# Side-chain swaps in a minibinder against a gammaproteobacterial transcriptional regulator

The target is a transcriptional regulator from Gammaproteobacteria, possibly a single domain of the full protein.

Target sequence: MKARIGILSEELVRKHMIRVVEGKAKHEECSPQFWFASLTALSKLLTNENVELLNTIAREKPSSLDELAEMSGRSIEEVTHTLEALSSKGFVCIDKKGSKPRPIALFTTFEILGNSLLL

The starting design is a helical minibinder of 91 residues.

Starting sequence: NYEEDLEEFFDFKQIVFNAIVRFREGRLKPKNLKRYRKEAKEVLKRIKERKKEIAEELDEEDAAEYYKEMIEQEEDIERLLKKLEKILEEN

Predicted structure:
């Protein structure tokens, strides 16, 4: 599934989000779902390593965080930290229905929209 | 610290925004919004606590800036909470 990402200041984003929530503005289907204040802020989250981890999750569908750590050649601490960051932005969710928590990649492809007028 | 709180509050607002959009698209059940109502109340409590701590922990110049930012966060979360409560009341 593809994430639409916009680059726009946090001040303008928060104003837009509140207006949409209150029904005073429309959220178009083609509009960004996620916003970052800069390309630098985006690149700190969507590093090559983190995108590779997302692709591993989507492709291999590990049954636990331990299995993901093994598959990716990373420590459990490193995987947990990365998943917390991705989860806080809504790119990953942790499914806790089974005996062990397992990661689910919500997005593996990204469309970056550089025009702030596409709110 | 205060900068980490501000980032957390922005992220929370984005998550709630996307949840409300998904609800309006028929892709989220009303019961899933009850969680965000509870969390918004908890965030408001934290903002109120941070406003009290700012005068005690920071010098006058920094305190004024962070206090103003906390007021903006509080207003945003109150507006989100009001909308969540209205949606849940109507559904």
């Amino acid at each position: 599934m593809k994430a639409r990402i916009g680059i726009l200041s946090e001040e303008l984003v928060r104003k837009h989000m509140i207006r949409v929530v209150e029904g005073k503005a429309k959220h178009e289907e083609c509009s960004p779902q996620f916003w970052f204040a800069s390309l630098t802020a985006l690149s700190k989250l969507l590093t090559n390593e983190n995108v590779e981890l997302l692709n591993t999750i989507a492709r291999e569908k590990p049954s636990s965080l331990d299995e993901l750590a093994e598959m990716s050649g990373r420590s459990i601490e490193e995987v947990t930290h990365t998943l917390e960051a991705l989860s806080s932005k809504g790119f990953v969710c942790i499914d806790k229905k089974g005996s062990k928590p397992r990661p689910i990649a919500l997005f593996t492809t990204f469309e970056i929209l550089g025009n702030s007028l596409l709110l | 610290n205060y900068e980490e709180d501000l980032e957390e509050f922005f992220d929370f607002k984005q998550i709630v925004f996307n949840a409300i959009v998904r609800f309006r698209e028929g892709r989220l059940k009303p019961k899933n919004l009850k969680r965000y109502r509870k969390e918004a109340k908890e965030v408001l409590k934290r903002i109120k606590e941070r406003k009290k701590e700012i005068a005690e922990e920071l010098d006058e110049e920094d305190a004024a800036e962070y206090y103003k930012e906390m007021i903006e966060q509080e207003e945003d979360i109150e507006r989100l909470l009001k909308k969540l409560e209205k949606i849940l009341e109507e559904n």

The site centres on a target helix that presents hydrophobic Val13, Met17, Ile18, Val20 and Val21 among charged Glu10, Arg14 and Glu22. Nearby lie a strand bearing Phe34 and Trp35, loop residues including His27, and Lys89 on another helix. The binder meets this surface with its first and third helices.

All structures and binding effects here are model predictions, with no laboratory measurement behind them. Each mutant carries one swap in the binder and is compared with the current lead, initially the starting design.

## Lys83Leu

Scoring Lys83Leu suggests poorer binding to the target. Lys83, in the binder's third helix, rests against target Val21, and leucine does the same. Binder Gln14 and Phe17 gain contacts with target Trp35 and Val21 respectively, while binder Leu80 loses target Ile18. The hydrocarbon stem of lysine may already cover Val21 adequately, but these mixed changes do not clearly explain the decline.

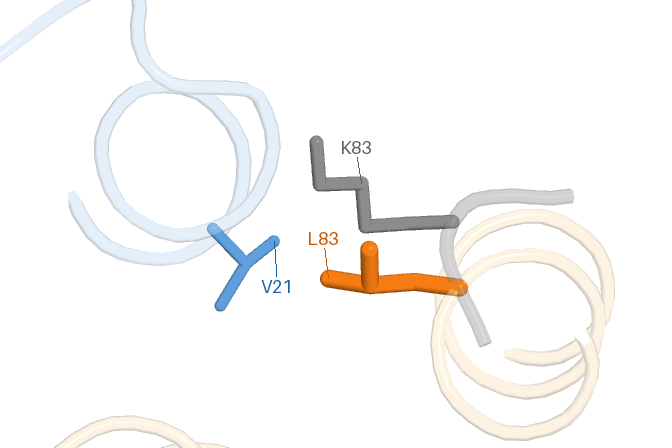
Lys83Leu beside target Val21, with the old side chain in gray, the new one in orange and the target in blue. The close-ups each come from a single predicted structure, whose polar contacts are dashed; the text goes by what most predictions agree on, which may be fewer bonds.

## Asp11Glu

The predicted effect of Asp11Glu on affinity is detrimental. Asp11, in the binder's first helix, lies against target Lys89 and forms a salt bridge with it. Glutamate keeps the charge but only grazes target Ser88 and Lys89, and the bridge disappears. The extra methylene probably puts the carboxylate out of position. A potentially repulsive pairing also appears between binder Glu72 and target Glu11.

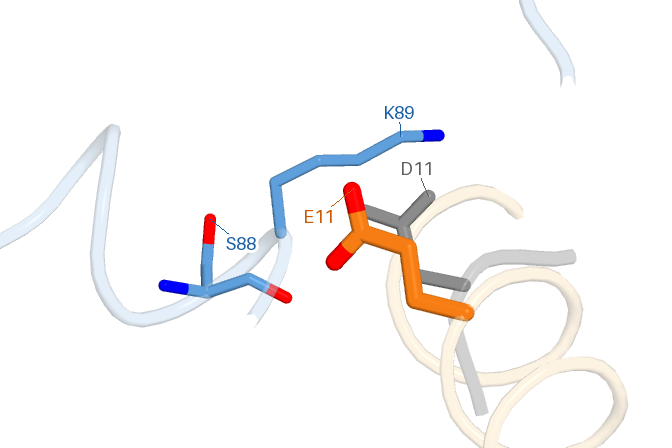
Asp11Glu with target Ser88 and Lys89.

## Asp11Asn

Asp11Asn, applied to this binder, yields a much tighter predicted binder of the target. Asparagine trades the salt bridge to target Lys89 for a hydrogen bond and fits against both Lys89 and Ser88. Binder Gln14 also gains contact with target Trp35. A likely reason is that the amide keeps aspartate's short reach and a polar partner for the lysine, while costing less to remove from water. This mutant becomes the current lead.

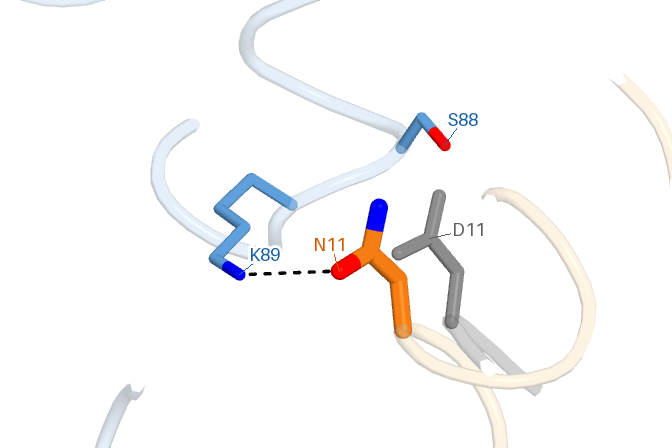
Asp11Asn with target Ser88 and Lys89.

## Lys38Met

For Lys38Met, the computed verdict is roughly neutral for binding. The position is in the binder's second helix, where neither side chain makes lasting contact with the target. Binder Gln14 loses its contact with the Trp35 side chain of the target, with little apparent consequence. The current lead keeps Lys38.

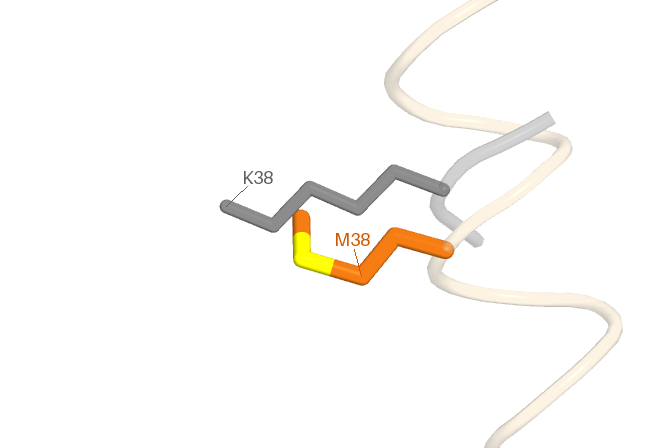
Lys38Met, with no target residue close enough to be drawn.

## Asn11Lys

Modelling of Asn11Lys suggests far poorer binding to the target. Binder Asn11 nestles against target Ser88 and Lys89, whereas the mutant cannot be placed reliably on the target, so its contacts are unknown. Plausibly, lysine is too long for this spot and replaces a hydrogen-bond acceptor with a positive charge that repels Lys89.

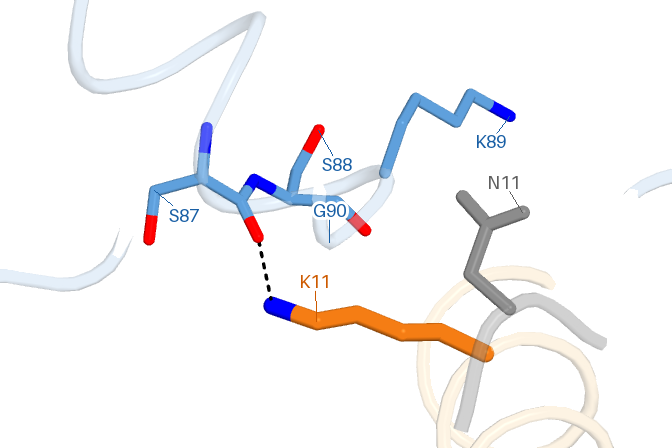
Asn11Lys with target Ser87, Ser88, Lys89 and Gly90.

## Phe17Met

The expected effect of Phe17Met on affinity is detrimental. Phe17, in the binder's first helix, contacts target Met17, Val20, His27 and Trp35. The new methionine keeps the first two and adds Val21, but loses both aromatic partners. Binder Arg24 also stops leaning on target Val21, and fresh contacts from binder Phe10, Lys13 and Lys83 do not compensate. A flexible chain appears to fill this space less well than a broad ring.

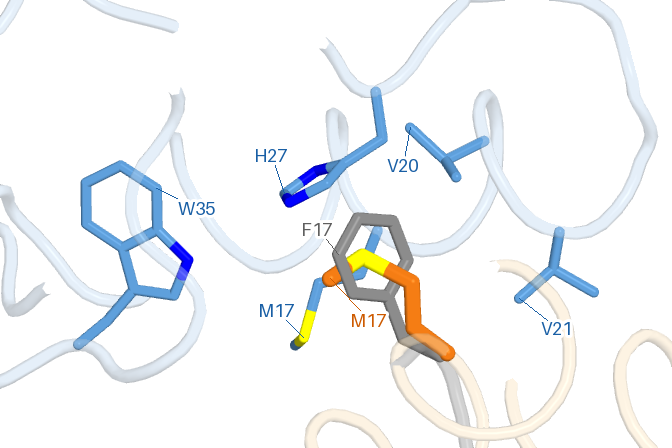
Phe17Met among target Met17, Val20, Val21, His27 and Trp35.

## Phe10Asp

Phe10Asp is predicted to yield a much looser binder of the target. Phe10, in the binder's first helix, covers target Glu10 and Val13. With aspartate there, no dependable model of the complex emerges. The swap removes a large nonpolar surface and would put a negative charge near target Glu10, and either could contribute.

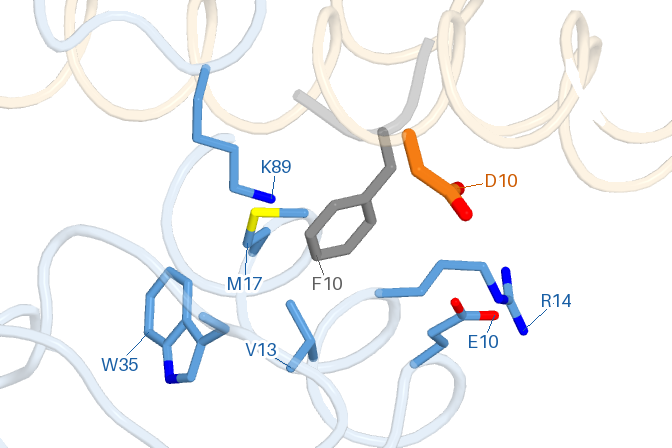
Phe10Asp with target Glu10, Val13, Arg14, Met17, Trp35 and Lys89.

## Arg79Asn

The modelled verdict on Arg79Asn is destabilizing for binding. Arg79, in the binder's third helix, lies along target Ile18 and forms a salt bridge with Glu22, though it is also near the positive Lys24 of the target. Asparagine holds no persistent contact, and binder Asp76 and Leu80 both lose Ile18 as well. The side chain seems too short to span the gap.

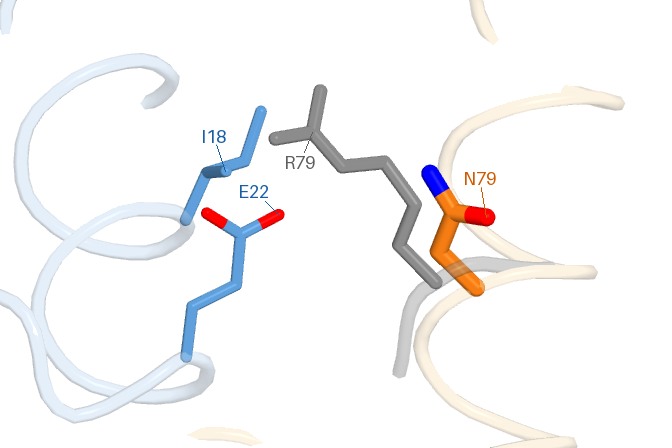
Arg79Asn with target Ile18 and Glu22.

## Phe12Leu

Scoring Phe12Leu suggests poorer binding to the target. Neither residue at this position in the binder's first helix engages the target consistently, so the contacts do not explain the result. The ring might support the binder's own fold, but that is conjecture.

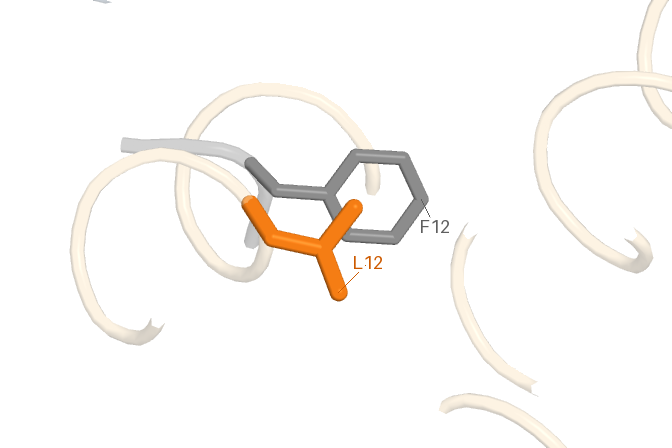
Phe12Leu, with no target residue near enough to be shown.

## Arg79Glu

The computed effect of Arg79Glu on affinity is strongly detrimental. Like the binder's arginine, glutamate reaches target Ile18, but the salt bridge to target Glu22 gives way to two negative charges close together. Repulsion would explain why this swap costs more than asparagine, which merely loses contact.

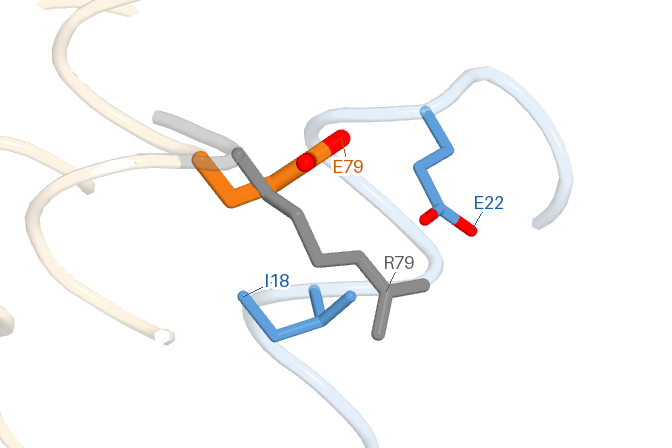
Arg79Glu with target Ile18 and Glu22.

## Phe17Ser

Applied to the current lead, Phe17Ser yields a far looser predicted binder. The binder's ring had bridged target Met17, Val20, His27 and Trp35, and with serine the docking becomes too uncertain to interpret. A small polar side chain presumably leaves this patch unfilled. Methionine, which keeps some hydrophobic bulk, has the milder effect.

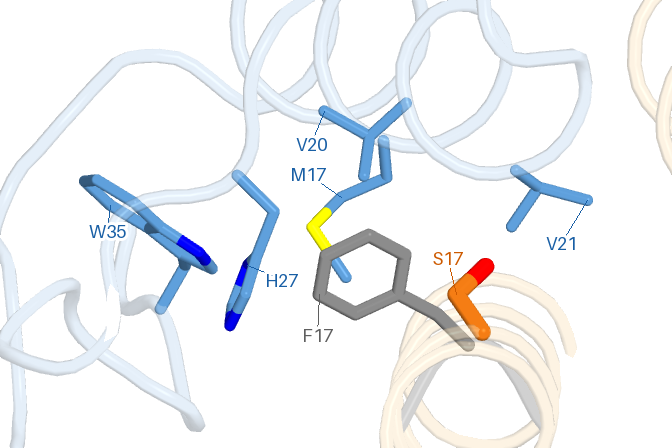
Phe17Ser among target Met17, Val20, Val21, His27 and Trp35.

## Asp76Trp

Asp76Trp is modelled as strongly destabilizing for binding. Asp76, in the binder's third helix, forms a salt bridge with target Arg14 and touches Ile18. Tryptophan lies against target Arg14, Met17 and Ile18 and hydrogen-bonds to the Arg14 backbone, but the salt bridge is gone. The wider contact apparently cannot repay the lost charge pairing, and the bulky indole may also crowd the interface.

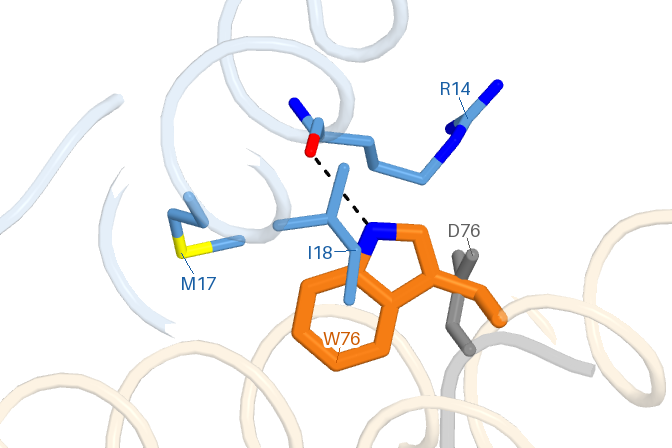
Asp76Trp with target Arg14, Met17 and Ile18.

## Phe10Arg

The prediction for Phe10Arg is far poorer binding to the target. Arginine stays against target Glu10 and adds a salt bridge to it, but gives up the phenylalanine's contact with Val13. Binder Asn11 gains a hydrogen bond to target Ser88, while binder Gln14, Ile15 and Asn18 lose packing against target Phe34, Gly90 and Gln33 respectively. Since both charges fare badly here, the nonpolar ring probably matters more than pairing with Glu10.

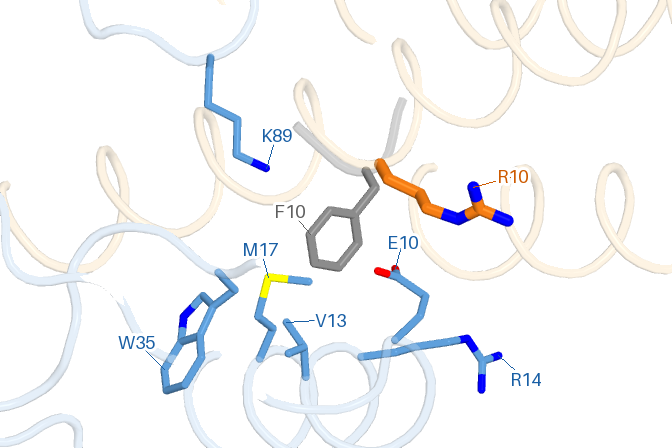
Phe10Arg with target Glu10, Val13, Arg14, Met17, Trp35 and Lys89.

## Glu25Arg

The predicted effect of Glu25Arg on affinity is beneficial. Glu25, in the binder's first helix, has no stable partner on the target. Arginine reaches a target loop, hydrogen-bonding to the backbone of His27 and Glu28 and lying against Glu29, with which it forms a salt bridge. Binder Val21 loses contact with target His27, but a long, positive hydrogen-bond donor seems well matched to this acidic loop. The mutant, which also carries Asn11, becomes the current lead.

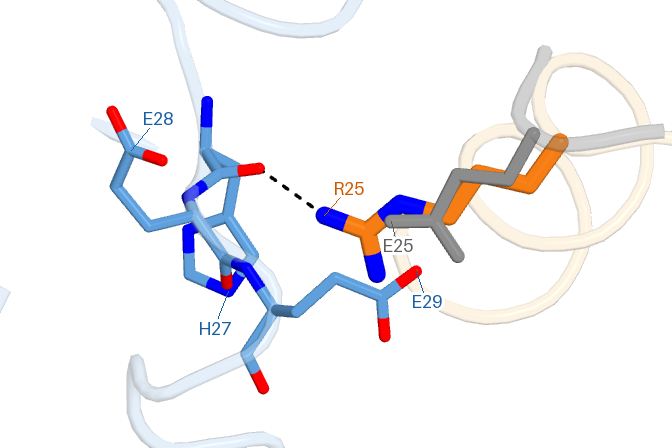
Glu25Arg with target His27, Glu28 and Glu29.

## Arg79Tyr

Arg79Tyr is expected to yield a binder about equivalent to the current lead. Tyrosine gives up the salt bridge to target Glu22 and instead spreads across Ile18, Val21 and Glu22, also removing the like-charge pairing with target Lys24. Binder Leu80 loses target Ile18, while binder Phe10, Asn11 and Glu72 gain contacts. Broader packing may offset the lost bridge. Arg79 stays.

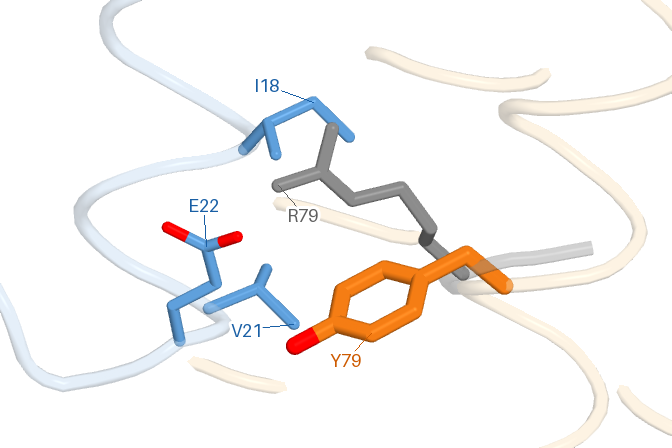
Arg79Tyr with target Ile18, Val21 and Glu22.

## Phe10Ala

The computed verdict on Phe10Ala is destabilizing for binding. Alanine keeps neither of the ring's contacts with target Glu10 and Val13. Binder Gln14 also loses target Phe34, although binder Asn11 gains a hydrogen bond to target Ser88. The decline is smaller than with aspartate or arginine, albeit from a different lead, which suggests that losing the ring is costly and adding a charge compounds it.

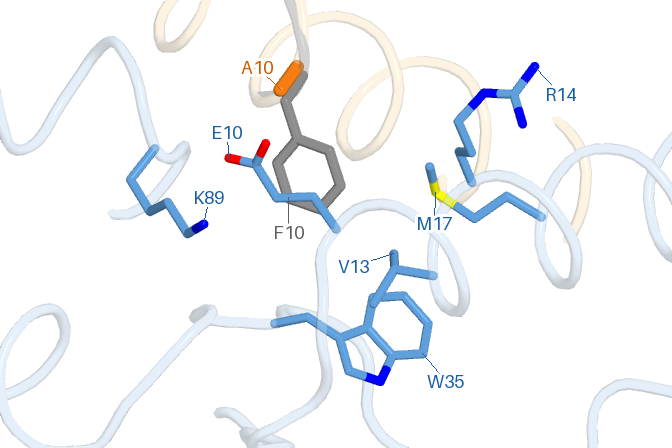
Phe10Ala with target Glu10, Val13, Arg14, Met17, Trp35 and Lys89.

## Arg79Lys

Scoring Arg79Lys suggests essentially unchanged binding to the target. Lysine only brushes target Ile18 and Glu22, without arginine's salt bridge, while binder Phe10 and Asp76 gain packing against target Met17 and Arg14 respectively. Together with the tyrosine result, this implies that the bridge is dispensable if the side chain is long and not acidic. The current lead keeps Arg79.

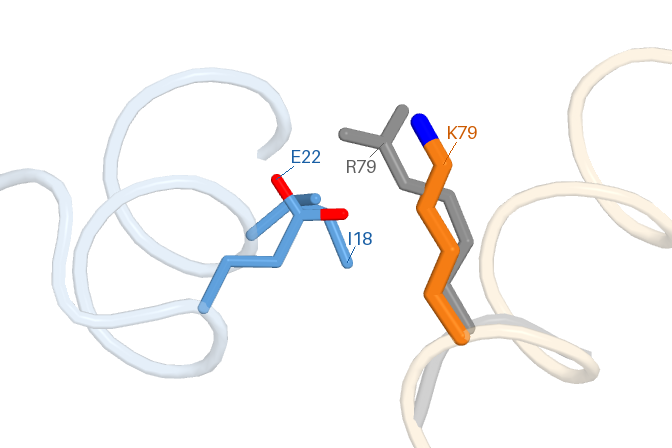
Arg79Lys with target Ile18 and Glu22.

## Gln14Phe

The modelled effect of Gln14Phe on affinity is severely detrimental. Gln14, in the binder's first helix, sits against target Met17, Phe34 and Trp35 and hydrogen-bonds to the Trp35 backbone. The mutant has no trustworthy bound arrangement. Although these neighbours are hydrophobic, phenylalanine cannot supply that hydrogen bond, and its rigid ring may not fit where the slender glutamine does.

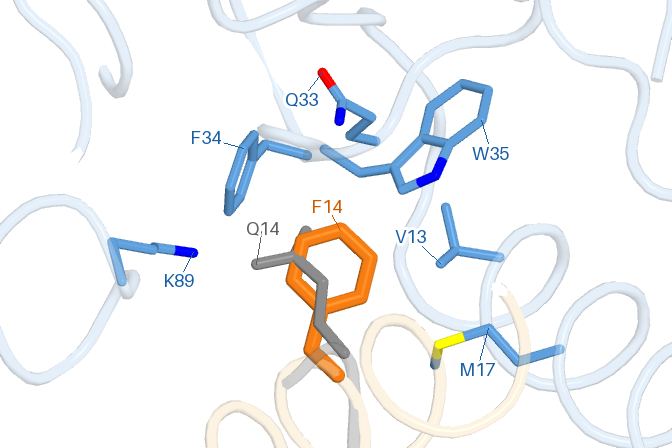
Gln14Phe with target Val13, Met17, Gln33, Phe34, Trp35 and Lys89.

## The resulting design

The best design carries Asp11Asn and Glu25Arg. It is predicted to bind far better than the starting design, and its interface is modelled with confidence.

Final sequence: NYEEDLEEFFNFKQIVFNAIVRFRRGRLKPKNLKRYRKEAKEVLKRIKERKKEIAEELDEEDAAEYYKEMIEQEEDIERLLKKLEKILEEN

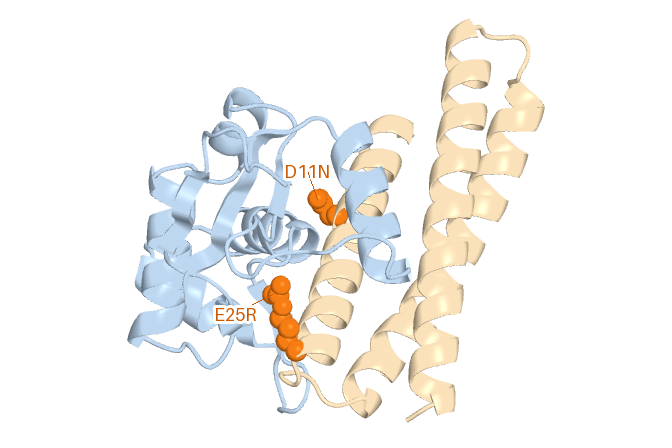
The whole final complex, with the target in pale blue, the binder in pale orange and the side chains that differ from the start as orange spheres.

## What the predictions favor

Along the binder's first helix, the predictions favor aromatic rings at positions 10 and 17. Phe10 covers target Val13 and Glu10, and Phe17 spans target Met17, Val20, His27 and Trp35. Between them, binder Gln14 combines close packing with a hydrogen bond to the target backbone. Position 11 does best with short, neutral asparagine against target Ser88 and Lys89, and position 25 with arginine reaching the target's acidic loop.

On the binder's third helix, the predictions favor Asp76 paired with target Arg14, and a long, non-acidic side chain at position 79, where arginine, lysine and tyrosine perform similarly. Binder Lys83 and Phe12 are each preferred to leucine, for reasons the contacts leave open.

The swaps to avoid are those that shrink or charge binder position 10, remove the ring at 17, put a long charged residue at 11, or place a short or acidic one at 79. Large aromatics are also disfavored at 14 and 76, where the existing polar side chains have specific partners on the target.